The target is a bacterial DUF1330 domain-containing protein: MAKAYIIGQVTVHNPEGYTKYSQHVPATLAQYGGKYLVRGGDCTQLEGTAQGNRRVVIEFASREAAQTWYNSPEYQAILPHRKANSEGHIALVDGFEG

The starting antibody Fv, numbered sequentially along each chain, is: VH: QVQLVQSGAEVKKPGASVKVSCKASGYTFTEFPIHWVRQAPGQGLEWMGYIDPFEGITSYHQNFKDRVTMTRDTSISTAYMELSRLRSDDTAVYYCARTAVMTKGYYGMGIWGQGTTVTVSS VL: DIVMSQSPSSLSASVGDRVTITCKSSQSLSTEGSELYLLAWYQQKPGKSPKLLIYWASKRASGVPDRFSGSGSGTDFTLTISSLQPEDFATYYCQQDDDDDTFGQGTKLEIK

All structures and outcomes here are computed predictions, not experimental measurements.

Would the binder bind better or worse after heavy-chain Asp52Gln + Glu55Trp?

Result: Far worse, by prediction. In the starting design, these CDR-H2 acids form salt bridges with target Arg39 and Arg54, respectively. The variant cannot be placed reliably. Losing both charges is a plausible cause, though neither swap is tested alone.

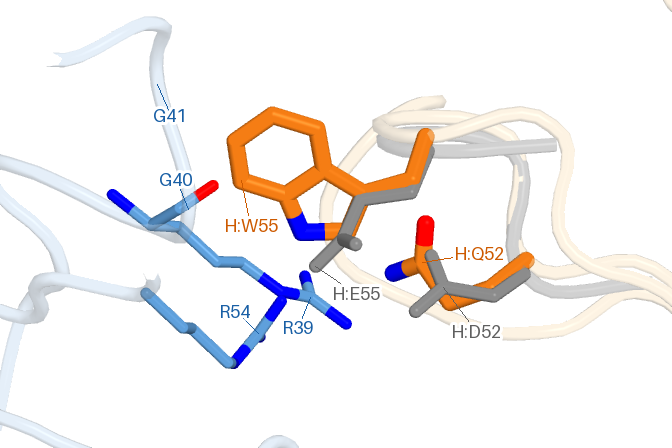
Heavy-chain Asp52Gln + Glu55Trp on the earlier pose near target Arg39 and Arg54, with old side chains gray, new ones orange and target residues blue. The close-ups each come from a single predicted structure, whose polar contacts are dashed; the text counts only contacts that most of the models share.

Is this a worse binder after heavy-chain Phe32Tyr than the incumbent, the best design so far?

Result: Yes, it is predicted to bind worse. The CDR-H1 phenylalanine rests against target Pro26. An added hydroxyl may fit poorly there, but the variant's pose is too uncertain to tell.

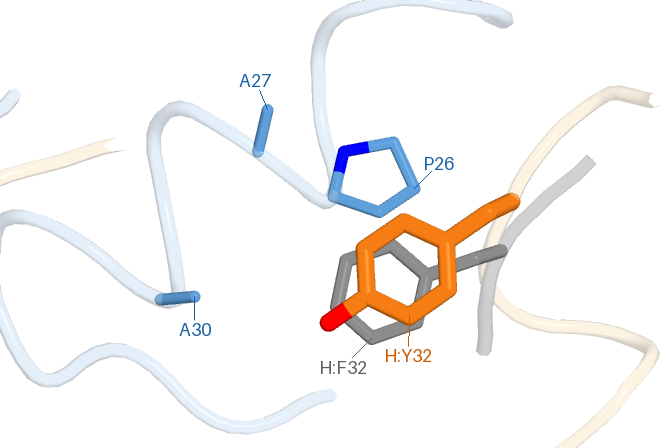
Heavy-chain Phe32Tyr beside target Pro26, Ala27 and Ala30.

Would light-chain Leu38Phe be a step backward?

Result: No, a large predicted step forward, and the swap is kept. The CDR-L1 leucine touches target His24, whereas phenylalanine reaches Ala77 and Ile78. The larger ring probably covers this nonpolar helical patch better. Nearby, light-chain Ser34 and Leu36 gain contact with target Ala77, and light-chain Thr31 with target His81.

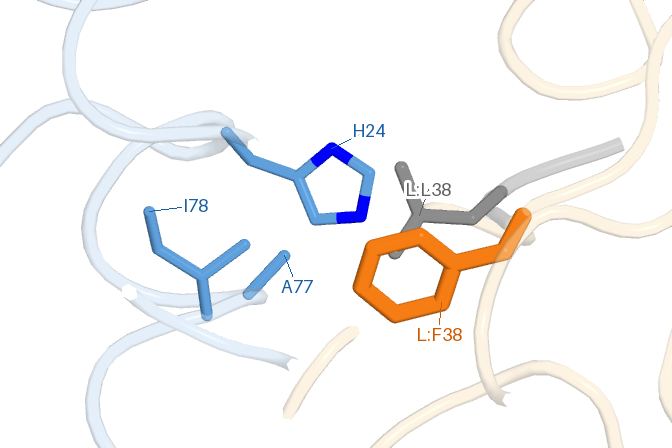
Light-chain Leu38Phe with target His24, Ala77 and Ile78.

Does heavy-chain Tyr107Ser help, hurt or make no difference?

Result: It hurts predicted binding. In the incumbent, this CDR-H3 tyrosine lies against target Ala27. Serine makes no lasting contact, presumably because it is too short.

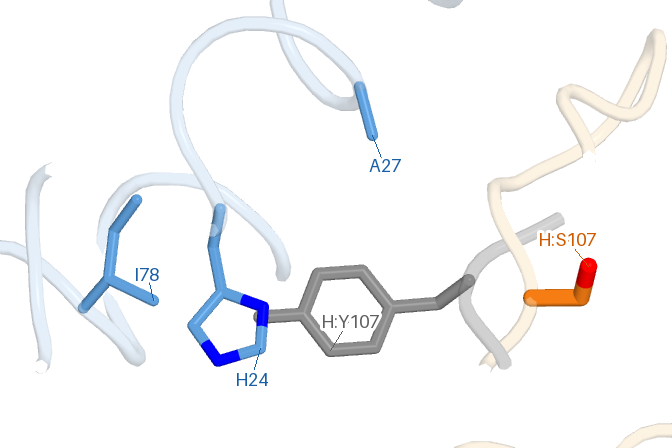
Heavy-chain Tyr107Ser near target His24, Ala27 and Ile78.

Is the heavy-chain Pro33Phe variant worse at binding than the incumbent?

Result: No, it is predicted to be better and becomes the incumbent. The CDR-H1 proline meets only target Gln23, while phenylalanine spans Thr19, Ser22 and Gln23, suggesting that a broad ring suits this helix face. New hydrogen bonds also join heavy-chain Tyr50, Ser59 and the Glu31 backbone to target Thr19, Glu16 and Arg39, respectively.

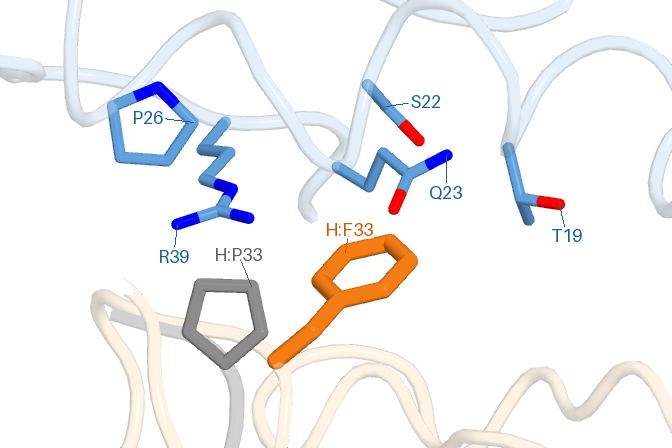
Heavy-chain Pro33Phe beside target Thr19, Ser22 and Gln23.

Would binding be better or worse after light-chain Glu32Ile?

Result: Far worse, in the model. The CDR-L1 glutamate only grazes target Pro80, and isoleucine settles against Pro73 and Ala77. Meanwhile, heavy-chain Tyr107 gains target His24 but loses Thr28 and its hydrogen bond to Gln31. The new nonpolar contact may draw the binder into a poorer overall fit.

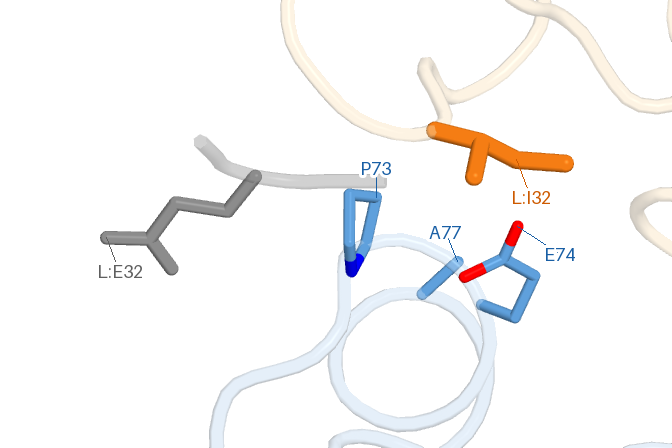
Light-chain Glu32Ile near target Pro73, Glu74 and Ala77, with the earlier binder laid onto the new pose.

Is this a worse binder than the incumbent after heavy-chain Tyr107Glu?

Result: Yes, its computed binding is worse. Tyrosine here contacts target Ala27, Thr28 and Glu74 and hydrogen-bonds to Gln31. Glutamate keeps Ala27 and bonds to His24, but gives up the rest. It probably cannot replace the ring's breadth, and its charge may be unwelcome near target Glu74.

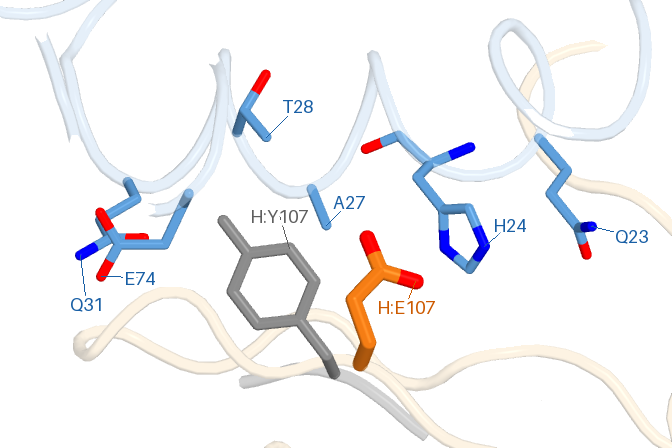
Heavy-chain Tyr107Glu among target His24, Ala27, Thr28, Gln31 and Glu74.

Would light-chain Asp98Gly set this binder back?

Result: Yes, predicted binding worsens. The CDR-L3 aspartate hydrogen-bonds to target His81, while glycine makes a backbone hydrogen bond to Lys20 instead. That seems a poor trade, and glycine may also loosen the loop.

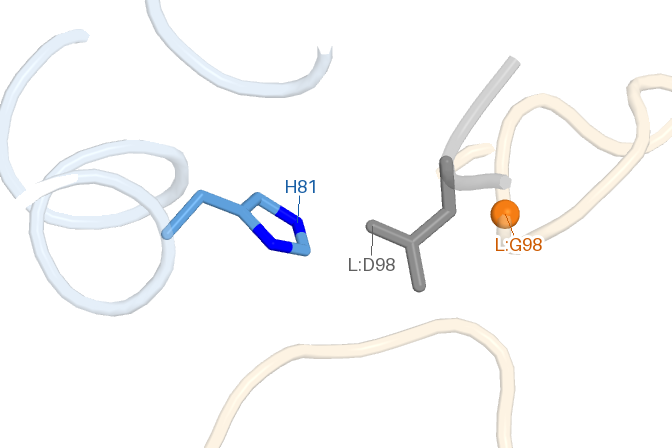
Light-chain Asp98Gly beside target His81.

How does heavy-chain Val101Met + light-chain Phe38Val rate: helpful, harmful or neutral?

Result: Very harmful to modelled binding. Heavy-chain Val101, in CDR-H3, touches target Ala27 and Ala30, and light-chain Phe38 covers target His24, Ala77 and Ile78. Neither replacement holds a contact. Both are still nonpolar, so shape probably matters, but their effects cannot be separated.

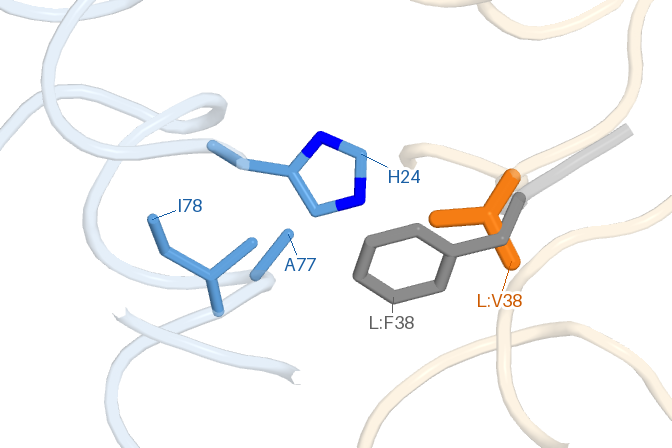
Light-chain Phe38Val with target His24, Ala77 and Ile78.

Does the heavy-chain Tyr50Glu variant bind worse than the incumbent?

Result: Yes, it is expected to. The CDR-H2 tyrosine hydrogen-bonds to target Thr19 and lies against Thr19 and Gln23. Glutamate retains only the hydrogen bond, which suggests that the ring's packing matters.

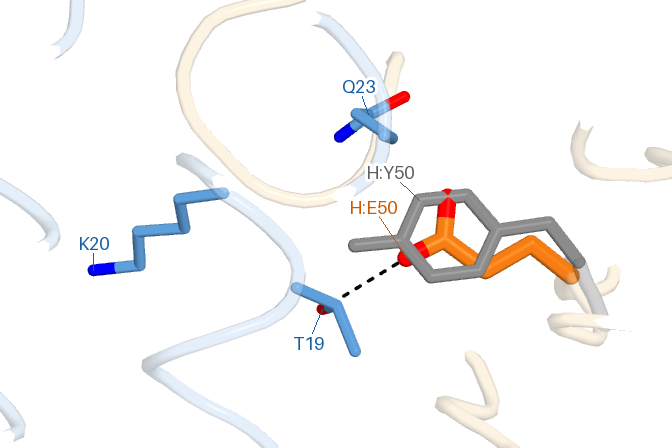
Heavy-chain Tyr50Glu near target Thr19, Lys20 and Gln23.

Would the binder fare better or worse after light-chain Leu36Tyr + Phe38Tyr?

Result: Far worse, by prediction. In CDR-L1, Leu36 touches target Pro73, Glu74 and Ala77, but its replacement keeps only Pro73. Light-chain Tyr38 holds target Ala77 and Ile78 but loses His24, and some heavy-chain packing is lost too. Extra bulk may shift the binder, though either swap could be responsible.

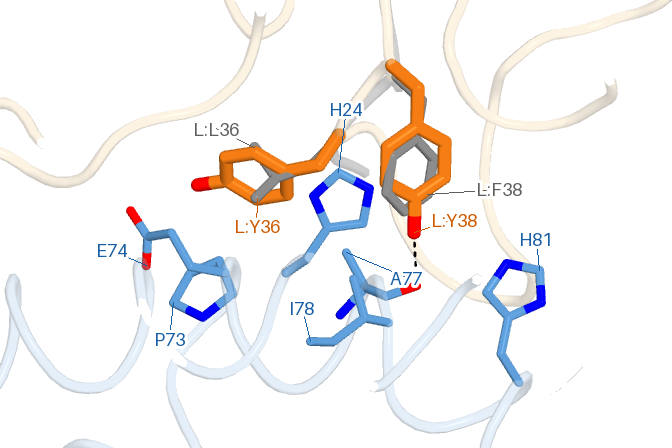
Light-chain Leu36Tyr + Phe38Tyr among target His24, Pro73, Glu74, Ala77 and Ile78.

Is this a worse binder than the incumbent after heavy-chain Tyr106Gly?

Result: No, predicted binding is about the same, and the incumbent stays. This CDR-H3 tyrosine merely brushes target Ala27, and glycine makes no stable contact. The ring appears dispensable, even though light-chain Phe38 also loses touch with target His24.

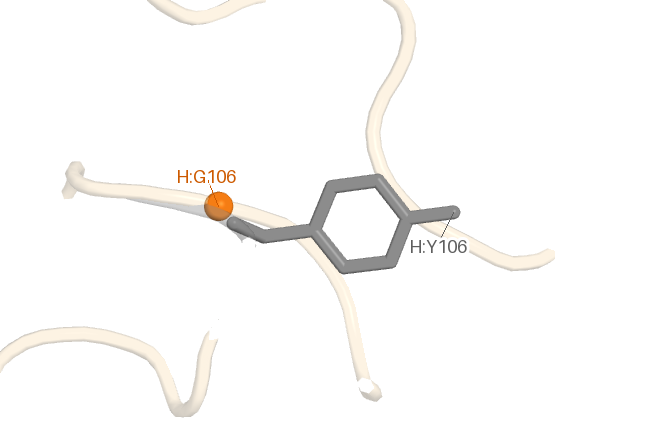
Heavy-chain Tyr106Gly, with no target residue close enough to draw.

Would light-chain Thr31Tyr + Ser34Arg be a step backward?

Result: Yes, a large one in the model. In CDR-L1, Thr31 hydrogen-bonds to the backbone of target Ala77 and nestles against Pro80 and His81. Tyrosine keeps none of this, while light-chain Arg34 touches target Ala77 as serine does. Losing the threonine's close fit is a plausible cause, but neither swap is isolated.

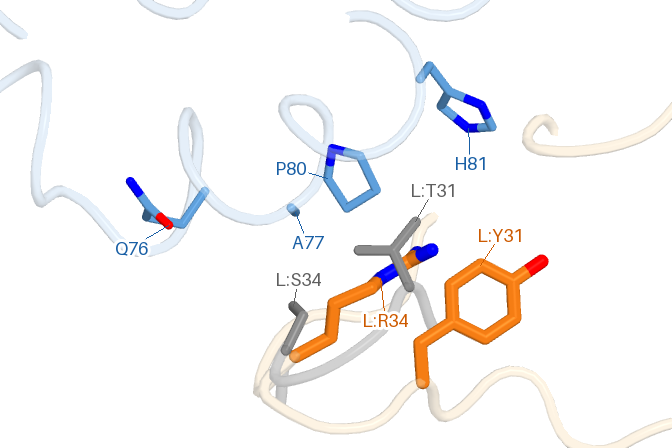
Light-chain Thr31Tyr + Ser34Arg near target Gln76, Ala77, Pro80 and His81.

Is heavy-chain Phe32Asn helpful, harmful or neutral?

Result: Neutral for predicted binding, and it is not kept. Phenylalanine leans on target Pro26, which asparagine hardly reaches. Taken with the tyrosine variant, this suggests that the position tolerates a smaller side chain more readily than a larger one.

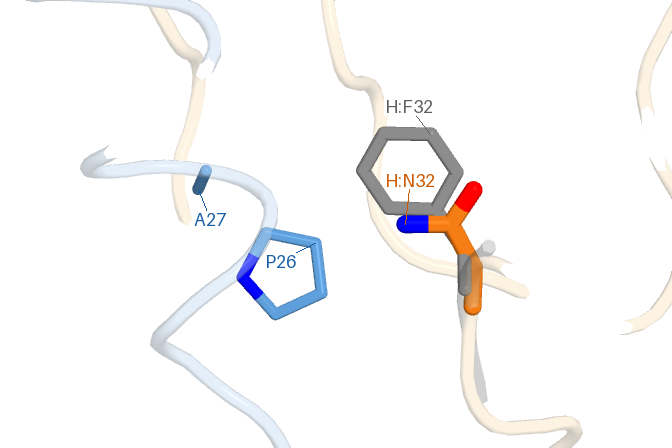
Heavy-chain Phe32Asn beside target Pro26 and Ala27.

Is the light-chain Glu32Val variant worse at binding than the incumbent?

Result: Yes, it is computed to be far worse. Valine trades a glancing contact with target Pro80 for packing against Ala77. Neighbouring light-chain Thr31 loses its hydrogen bond to target Ala77 and its contact with Pro80. As with isoleucine, a branched nonpolar residue here seems to disturb contacts elsewhere.

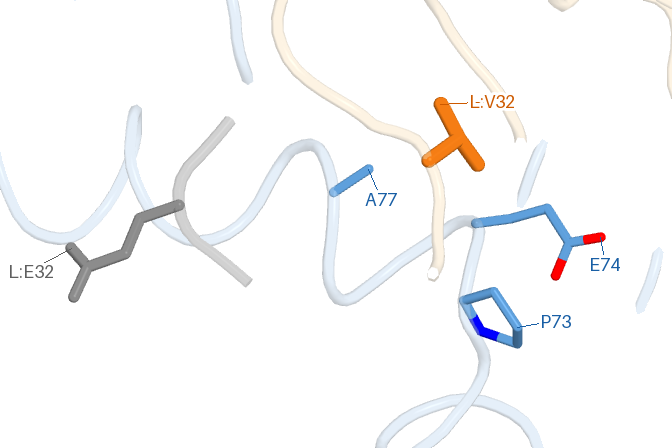
Light-chain Glu32Val near target Pro73, Glu74 and Ala77, with the earlier binder laid onto the new pose.

Would binding be better or worse after heavy-chain Ser59Lys + light-chain Lys59Arg?

Result: Better, by prediction, and both swaps are kept. In CDR-H2, lysine retains serine's contact with target Glu16 without the hydrogen bond, but brings a complementary charge. In CDR-L2, arginine forms a salt bridge with target Glu74, where lysine has no steady partner. Light-chain Asp99 loses its salt bridge to target Lys20. Charge pairing at either swapped site may explain the net gain.

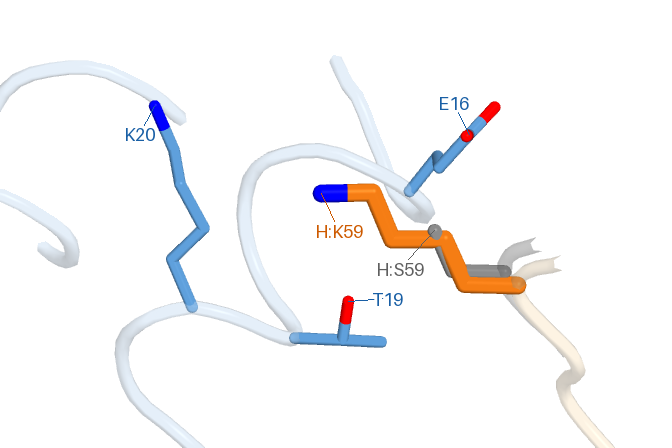
Heavy-chain Ser59Lys near target Glu16, Thr19 and Lys20.

Is this a worse binder than the incumbent after light-chain Asp97Phe?

Result: No, it is expected to bind about the same, and the incumbent stays. In CDR-L3, both residues lie against target His24 and make a backbone hydrogen bond to it, though phenylalanine drops another to Gln23. Heavy-chain His35 gains a bond to target Gln23, while heavy-chain Asp52 loses its salt bridge to target Arg39. Gains and losses may roughly cancel.

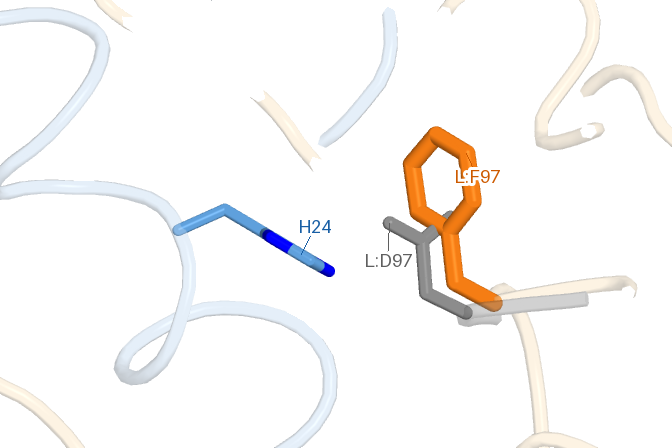
Light-chain Asp97Phe beside target His24.

The best design in the series carries heavy-chain Pro33Phe + Ser59Lys and light-chain Leu38Phe + Lys59Arg, and is predicted to bind far better than the start: VH: QVQLVQSGAEVKKPGASVKVSCKASGYTFTEFFIHWVRQAPGQGLEWMGYIDPFEGITKYHQNFKDRVTMTRDTSISTAYMELSRLRSDDTAVYYCARTAVMTKGYYGMGIWGQGTTVTVSS VL: DIVMSQSPSSLSASVGDRVTITCKSSQSLSTEGSELYFLAWYQQKPGKSPKLLIYWASRRASGVPDRFSGSGSGTDFTLTISSLQPEDFATYYCQQDDDDDTFGQGTKLEIK

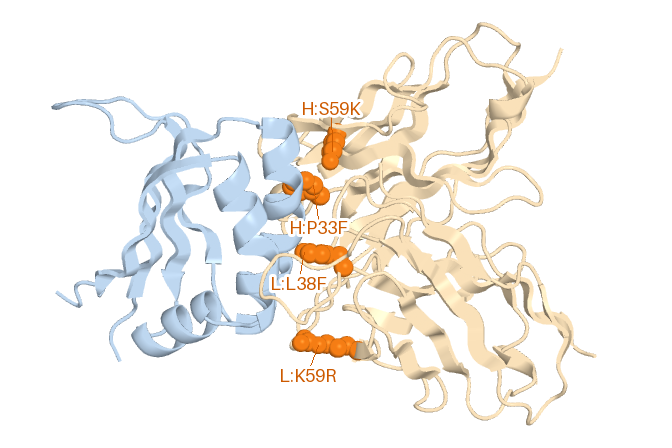
The final complex, with the target pale blue, the binder pale orange and side chains that differ from the start as orange spheres.

Against this target, the predictions favor aromatic rings on the helices: heavy-chain Phe33 and Tyr50 at target Thr19 and Gln23, heavy-chain Tyr107 at target Ala27, Thr28 and Gln31, and light-chain Phe38 at target His24, Ala77 and Ile78. Near target His81, they favor compact polar residues, light-chain Thr31 and Asp98.

They also favor complementary charges, though only paired swaps support this: acids at heavy-chain 52 and 55 for Arg39 and Arg54 on the target's strands, and bases at heavy-chain 59 and light-chain 59 for target Glu16 and Glu74.

The predictions argue against replacing heavy-chain Tyr50 or Tyr107 with smaller polar residues, putting tyrosine at heavy-chain 32, placing branched nonpolar residues at light-chain 32, or crowding CDR-L1 with further bulk.